Engineer: The target is inosine-5-monophosphate dehydrogenase protein from Alphaproteobacteria: MLIPSTTRTRRPMMEEPMKVRDAMTHDVRITNLDETILSAAQTMADLDAGVLPVADHDRLVGMITDRDIAIRGIAMGMGPDAKVRDVMTSDVKYCFDDQEIDDVCRNMGDIQVRRLPVLDHNKRLVGILSLGDIAVAHKNGFAAEALSGISRRGGEHSQTA

The starting design is an 88-residue minibinder: MTVEELERKIKILEIVLRIAKNSLKGYYELLEFLEEIKEKSKGENREFVQFMINIDRGFIRQYKRFIKFLKEFLKETKEELEREKAKQ

The predicted pose of the binder on its target:
Amino acid sequence: MLIPSTTRTRRPMMEEPMKVRDAMTHDVRITNLDETILSAAQTMADLDAGVLPVADHDRLVGMITDRDIAIRGIAMGMGPDAKVRDVMTSDVKYCFDDQEIDDVCRNMGDIQVRRLPVLDHNKRLVGILSLGDIAVAHKNGFAAEALSGISRRGGEHSQTA
Amino acid sequence: MTVEELERKIKILEIVLRIAKNSLKGYYELLEFLEEIKEKSKGENREFVQFMINIDRGFIRQYKRFIKFLKEFLKETKEELEREKAKQ
């Protein structure tokens, strides 16, 4: 019996499920504890992103959002020169680069986060994962099957903020 | 607050409002993208795409409320600036 190719659209293209590292934004822009909230806001605007990881040297120590700046900062009487450390969220949620994207997506829904910083197992920040990244990865999964082990960047589909 | 301090406060609030508006636009575009994927999906894939749609709609609601807050906050701050200018 011939197996129709459409029935086998899930070709054994790779033995591994799609990982966070295959979908995430690799070029992660960060802010630092001693930066001002004005500087962080300008960086967010440049990236079209409402969140930045906060690093201390090579370690992820927090996240700062557009909401943090407005609500925890400015609305509480702080000025634009207030420090990221005084406004940021230090209870950082993250994922690992070798986790499966569907599992991480479920967690993002459960904990109500827009983006997750991605760490390697040495606790170094290696990327940031968004719901949009996951959606694009799902759309493009079949395009990658013919060229196993090669990451494909289809124009503007791969690295949106 | 001095006039200068209020002007700087307005500047950062306008930046944050722009970020929030662009984020909302992005989530509407993502919603359209996910709806197209859902239309071509079946079974468990369709349910998973629907789960992503539900998450995205939650962020749309959050950003709409946040933008409303920012617009009111900016309005109040601009009114305060005008009061301070009138003292000079």
């Amino acid at each position: 019996m011939l197996i129709p190719s459409t029935t086998r659209t899930r070709r054994p293209m790779m033995e591994e499920p799609m990982k966070v590292r295959d979908a995430m934004t690799h070029d992660v822009r960060i802010t630092n504890l001693d930066e001002t909230i004005l500087s962080a806001a300008q960086t967010m605007a440049d990236l079209d992103a409402g969140v930045l990881p906060v690093a201390d040297h090579d370690r992820l120590v927090g996240m700062i959002t557009d909401r943090d700046i407005a609500i925890r900062g400015i609305a509480m009487g702080m000025g634009p020169d207030a420090k990221v450390r005084d406004v940021m969220t230090s209870d950082v949620k993250y994922c690992f680069d070798d986790q499966e994207i569907d599992d991480v997506c479920r967690n993002m829904g459960d904990i109500q986060v827009r983006r997750l910083p991605v760490l390697d197992h040495n606790k170094r920040l290696v990327g940031i994962l968004s719901l949009g990244d996951i959606a694009v990865a799902h759309k493009n999964g079949f395009a990658a099957e013919a060229l196993s082990g090669i990451s494909r960047r289809g124009g503007e589909h791969s690295q949106t903020a | 607050m001095t006039v200068e301090e209020l002007e700087r406060k307005i500047k950062i609030l306008e930046i944050v409002l722009r970020i929030a508006k662009n984020s909302l636009k992005g989530y509407y575009e993502l919603l359209e993208f996910l709806e197209e994927i859902k239309e071509k999906s079946k079974g468990e894939n369709r349910e998973f795409v629907q789960f992503m749609i539900n998450i995205d709609r939650g962020f749309i609601r959050q950003y709409k409320r946040f933008i409303k807050f920012l617009k009111e906050f900016l309005k109040e701050t601009k009114e305060e600036l005008e009061r301070e200018k009138a003292k000079q």

Where does it sit?

Analyst: Its two helices run from a hydrophobic patch around target A41, I69 and I74, past target D48, D66 and R114, to a surface around target C105, L131 and A135. All structures and outcomes here are computed predictions, so experiments might show otherwise.

Engineer: Binder N45, in helix 2, has no steady target contact. Is N45D likely to strengthen binding?

Analyst: Yes, that is the prediction, and this variant becomes the parent, the design that further substitutions build on. D45 makes no steady contact either, so contacts don't explain the gain.

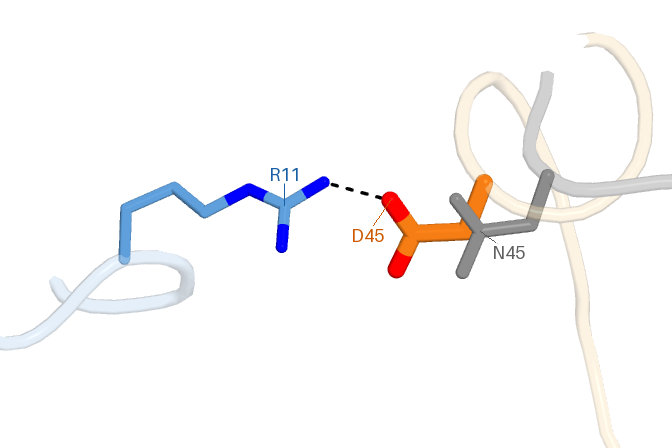
N45D near target R11, with the old side chain gray, the new one orange and target residues blue. Only one of the repeated predictions is pictured each time, with dashes for its possible hydrogen bonds; the text follows the consensus of the predictions, so the two can differ.

Engineer: In helix 1, L13 rests on target I74, and F33 on target A135. How would L13A+F33L change the interaction?

Analyst: It is predicted to weaken it greatly, so the parent stays. A13 hardly reaches target I74, although L33 meets target A135 and K139. Binder F66 and F73 also lose target I71 and A75, respectively. Thinner hydrophobic packing is a plausible cause, but neither substitution is isolated.

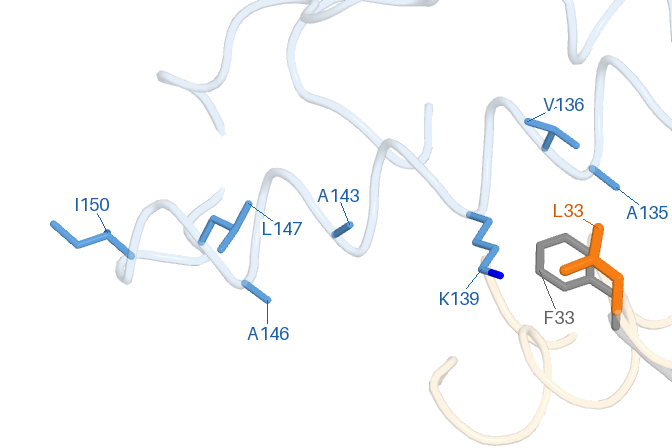
F33L with target A135, V136 and K139.

Engineer: E29, in helix 1, has no lasting target contact. How would you characterise the impact of E29D on the bound state?

Analyst: The modelled stability is essentially unaltered, and the parent is kept. The shorter acid also stays free of the target. Binder Y27 loses its hydrogen bond to target R114, apparently at little cost.

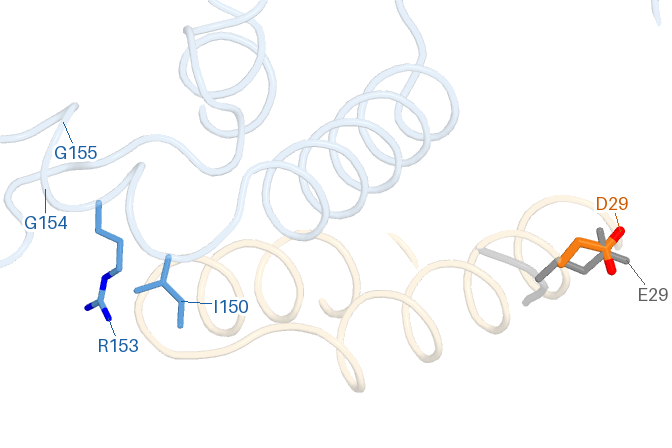
E29D near target I150 and R153.

Engineer: F66, in helix 2, lies against target D66, R67, A70 and I71. Is F66I affinity-enhancing, affinity-reducing or affinity-neutral?

Analyst: Strongly affinity-reducing in the prediction, so it is dropped. I66 keeps only target R67 and I71. Binder K9 and I12 lose target I74, though binder S23 and F69 gain contacts. The broad ring probably fills space that a branched side chain cannot, helping seat both helices.

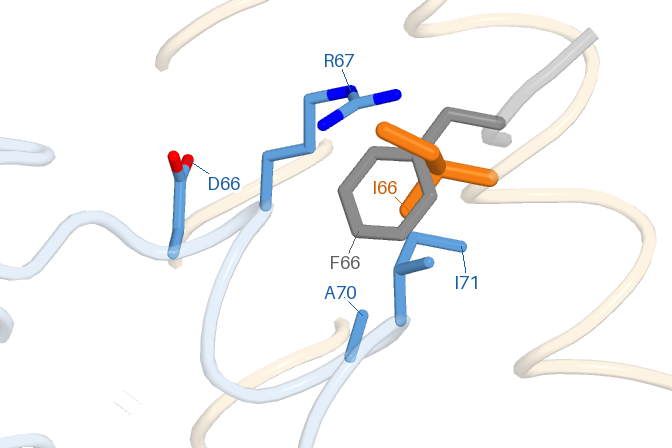
F66I with target D66, R67, A70 and I71.

Engineer: M52, in helix 2, touches target C105, L131 and H138, while binder E29 is free. Is binding diminished in E29D+M52L?

Analyst: No, predicted binding is about the same, and the parent stands. L52 meets target L131, I134 and A135. Binder D56 and F59 pick up target L131, while binder F48 loses target D102 and R106. This looks like an even trade of packing.

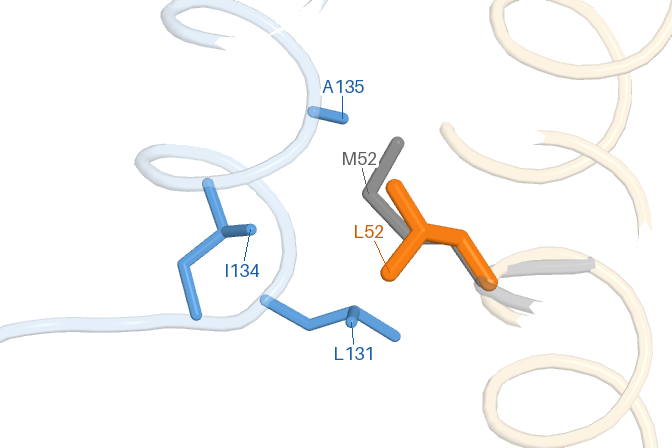
M52L with target L131, I134 and A135, the old binder laid onto the new pose.

Engineer: L30, in helix 1, covers target L131 and G132. F48, in helix 2, covers target D102, C105, R106 and H138. Is L30T+F48V likely to strengthen binding?

Analyst: No, it is predicted to be neutral and is not kept. T30 only grazes target R114, and V48 retains target D102 and H138. A new salt bridge from binder D56 to target R114 may offset the lost packing.

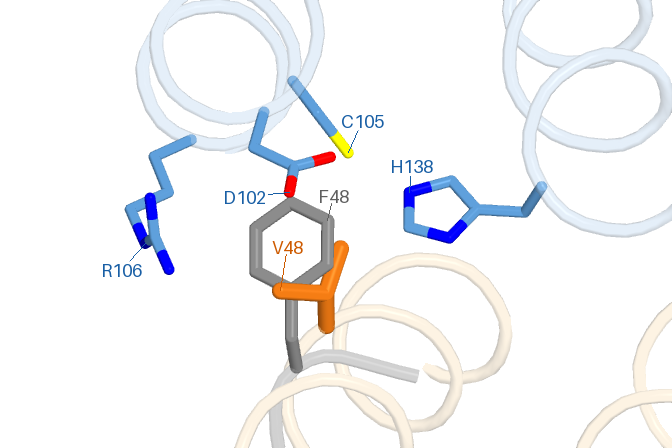
F48V with target D102, C105, R106 and H138.

Engineer: In helix 1, G26 has no steady contact and I37 just brushes target A135. How would G26Q+I37M change the interaction?

Analyst: It is expected to strengthen it, and this becomes the parent, retaining N45D. Q26 hydrogen-bonds to the backbone of target D48, and M37 lies against target H138, K139 and F142. Binder M52 also gains target A135. Longer reach plausibly helps at both positions, though the credit cannot be divided.

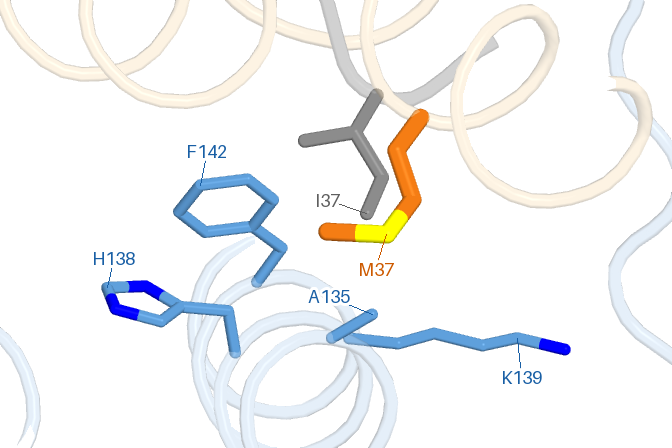
I37M with target A135, H138, K139 and F142.

Engineer: I19, in helix 1, nestles among target A41, M44, A45 and D66, and binder Q26 bonds to target D48. What does I19Y+Q26Y do to the bound state?

Analyst: The modelled bound state is greatly destabilised, so the parent stays. Y19 leaves target A41, M44 and A45 for the D48 to G50 loop, bonding to the G50 backbone. Y26 merely skims target S130 and G132, and the bonds from binder positions 22 and 26 to target D48 disappear. The ring at 19 may be too bulky, but either substitution could be responsible.

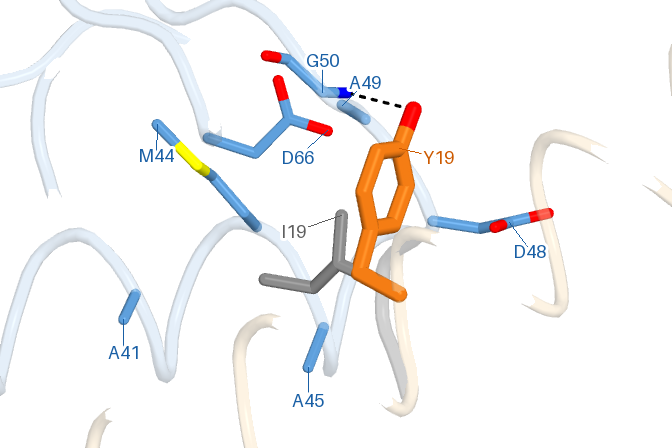
I19Y with target A41, M44, A45, D48 and G50.

Engineer: K40, in helix 1, has no steady partner, and binder M52 touches target C105, L131 and A135. How would you categorise K40E+M52L?

Analyst: Affinity-neutral by prediction, and not carried forward. E40 forms a salt bridge with target K139, and L52 exchanges target C105 for I134. Binder M37, F48 and F51 lose some packing, which may cancel any benefit from the charge pair.

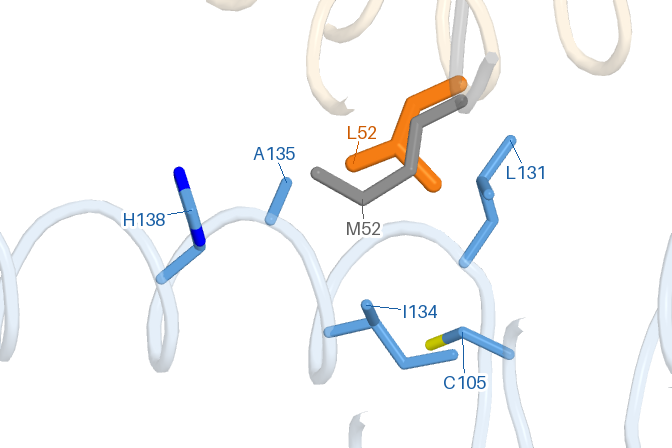
M52L with target C105, L131, I134 and A135.

Engineer: In helix 1, S23 lightly touches target G50 and D66, and E39 has no steady contact. Is binding diminished in S23L+E39Y?

Analyst: No, computed binding is about level, and the parent remains. L23 rests on target A49, while Y39 finds no partner. Such a small hydrophobic contact probably adds little.

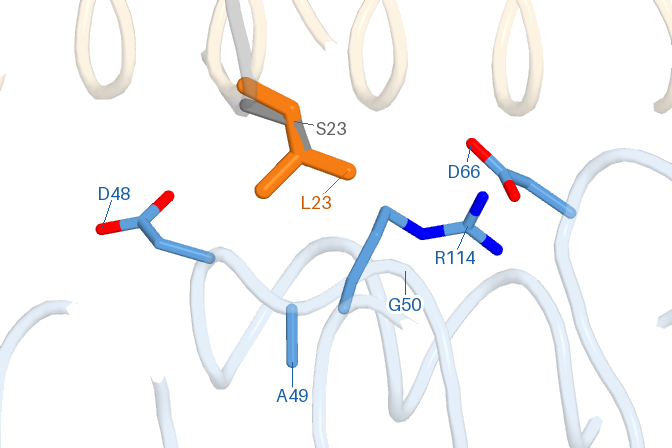
S23L with target A49, G50 and D66.

Engineer: L34, in helix 1, scarcely reaches target A135. Is L34F likely to strengthen binding?

Analyst: No, it is predicted to weaken it and is dropped. F34 gains packing against target L131 and A135, but binder F33, M37 and M52 lose target V136, K139 and L131, respectively. The ring seems to crowd its neighbours away from their partners.

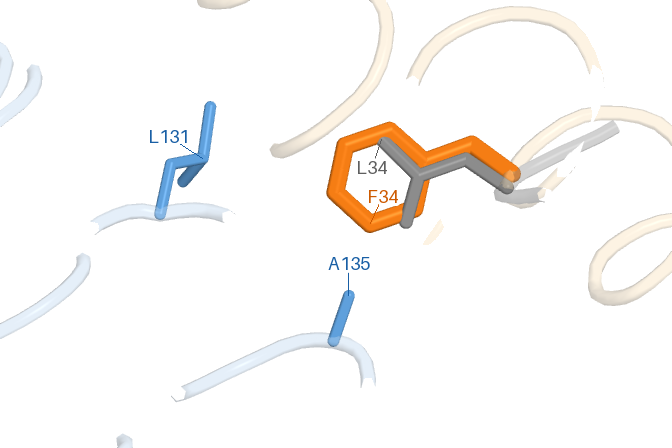
L34F with target L131 and A135.

Engineer: I55, in helix 2, sits against target G109 and L131. How would I55M change the interaction?

Analyst: Its predicted strength hardly changes, so the parent stays. M55 keeps both partners and adds target M108, and binder Q62 gains a hydrogen bond to target R114. Isoleucine probably covers this patch well enough already.

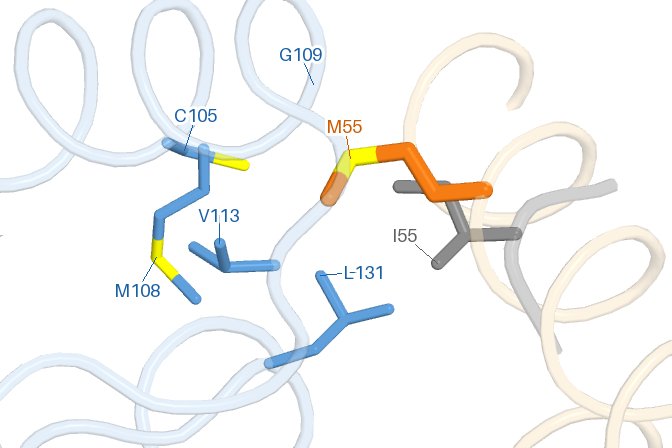
I55M with target M108, G109 and L131.

Engineer: Binder I19 contacts target A41, M44, A45 and D66, and binder L30 contacts target L131 and G132. How does I19R+L30Y affect the bound state?

Analyst: It is sharply destabilised in the prediction, and the variant is discarded. R19 keeps target M44 but turns to the loop, forming a salt bridge with target D48 and bonding to the A49 backbone. Y30 moves to target R114, and binder N22 loses its bond to target D48. As with tyrosine, polar contacts at 19 seem a poor exchange for snug hydrophobic packing, although a second substitution again clouds the cause.

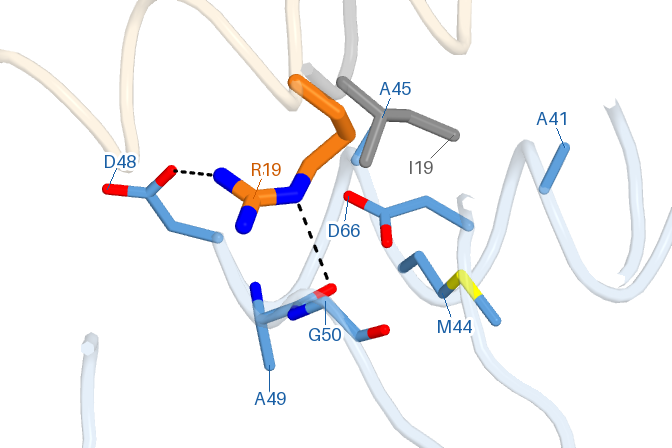
I19R with target A41, M44, D48 and A49.

Engineer: N22, in helix 1, hydrogen-bonds to target D48. Which category does N22A fall into?

Analyst: Affinity-neutral, as computed, and the parent is kept. A22 still touches target D48 without the bond. That suggests losing this bond does not by itself explain the setbacks in the position 19 variants.

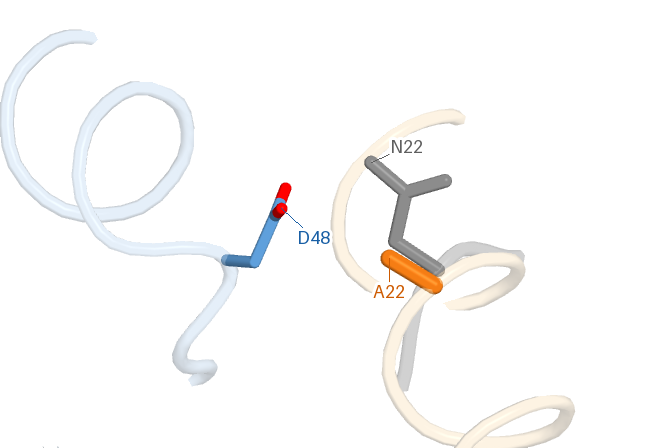
N22A with target D48.

Engineer: In helix 2, F51 lies on target C105 and R106, and Q62 hydrogen-bonds to target R67. Is binding diminished in F51Y+Q62R?

Analyst: No, it is expected to be much the same, and the parent stands. Y51 keeps its packing, adds target G109 and bonds to the target R106 backbone. R62 bonds to target Q112 instead of R67. These hydrogen bonds may gain little over bonds to water.

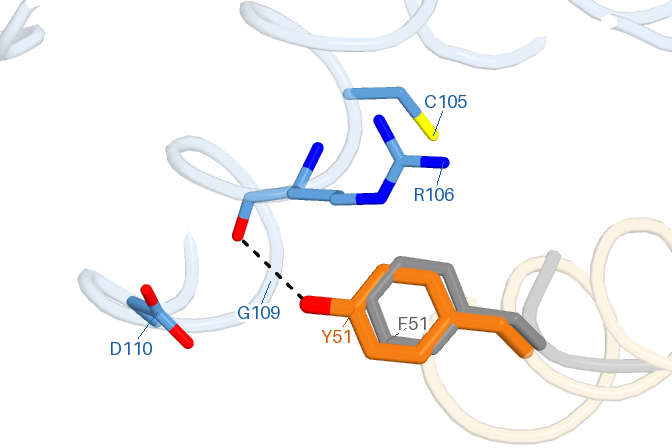
F51Y with target C105, R106 and G109.

Engineer: Which design is best overall?

Analyst: G26Q+I37M+N45D, which is predicted to bind far better than the start, with a confidently modelled interface. In that complex, binder D45 joins M37 against target F142.

Its sequence is: MTVEELERKIKILEIVLRIAKNSLKQYYELLEFLEEMKEKSKGEDREFVQFMINIDRGFIRQYKRFIKFLKEFLKETKEELEREKAKQ

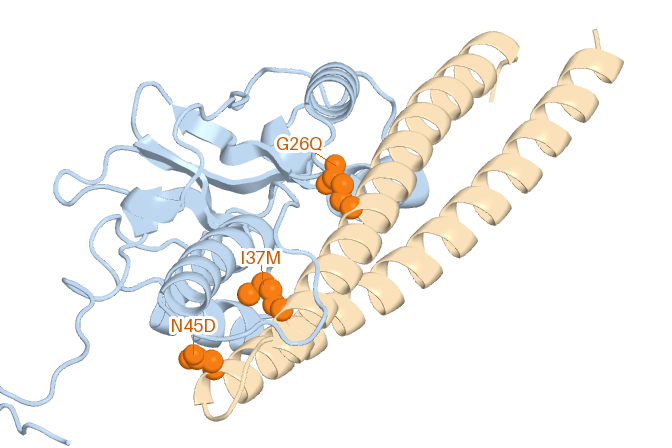
The whole final complex, with the target pale blue, the binder pale orange and the side chains that differ from the start as orange spheres.

Engineer: What does this target want from a binder?

Analyst: The predictions favor hydrophobic packing along both helices. The clearest case is the aromatic ring at binder 66, against target A70 and I71. Paired substitutions also point, less firmly, to a compact aliphatic residue at binder 19 and to retaining L13 and F33. The gains come from aspartate at 45 and, together, a glutamine at 26 reaching the target D48 backbone and a flexible methionine at 37 reaching target H138, K139 and F142.

Binder 22 tolerates alanine, and 52 and 55 accept similar hydrophobic residues. The predictions disfavor isoleucine at 66, an aromatic ring at 34, shrinking 13 and 33 together, and the variants with bulky or charged residues at 19. An added salt bridge or hydrogen bond seems to offer little when existing packing is lost along with it.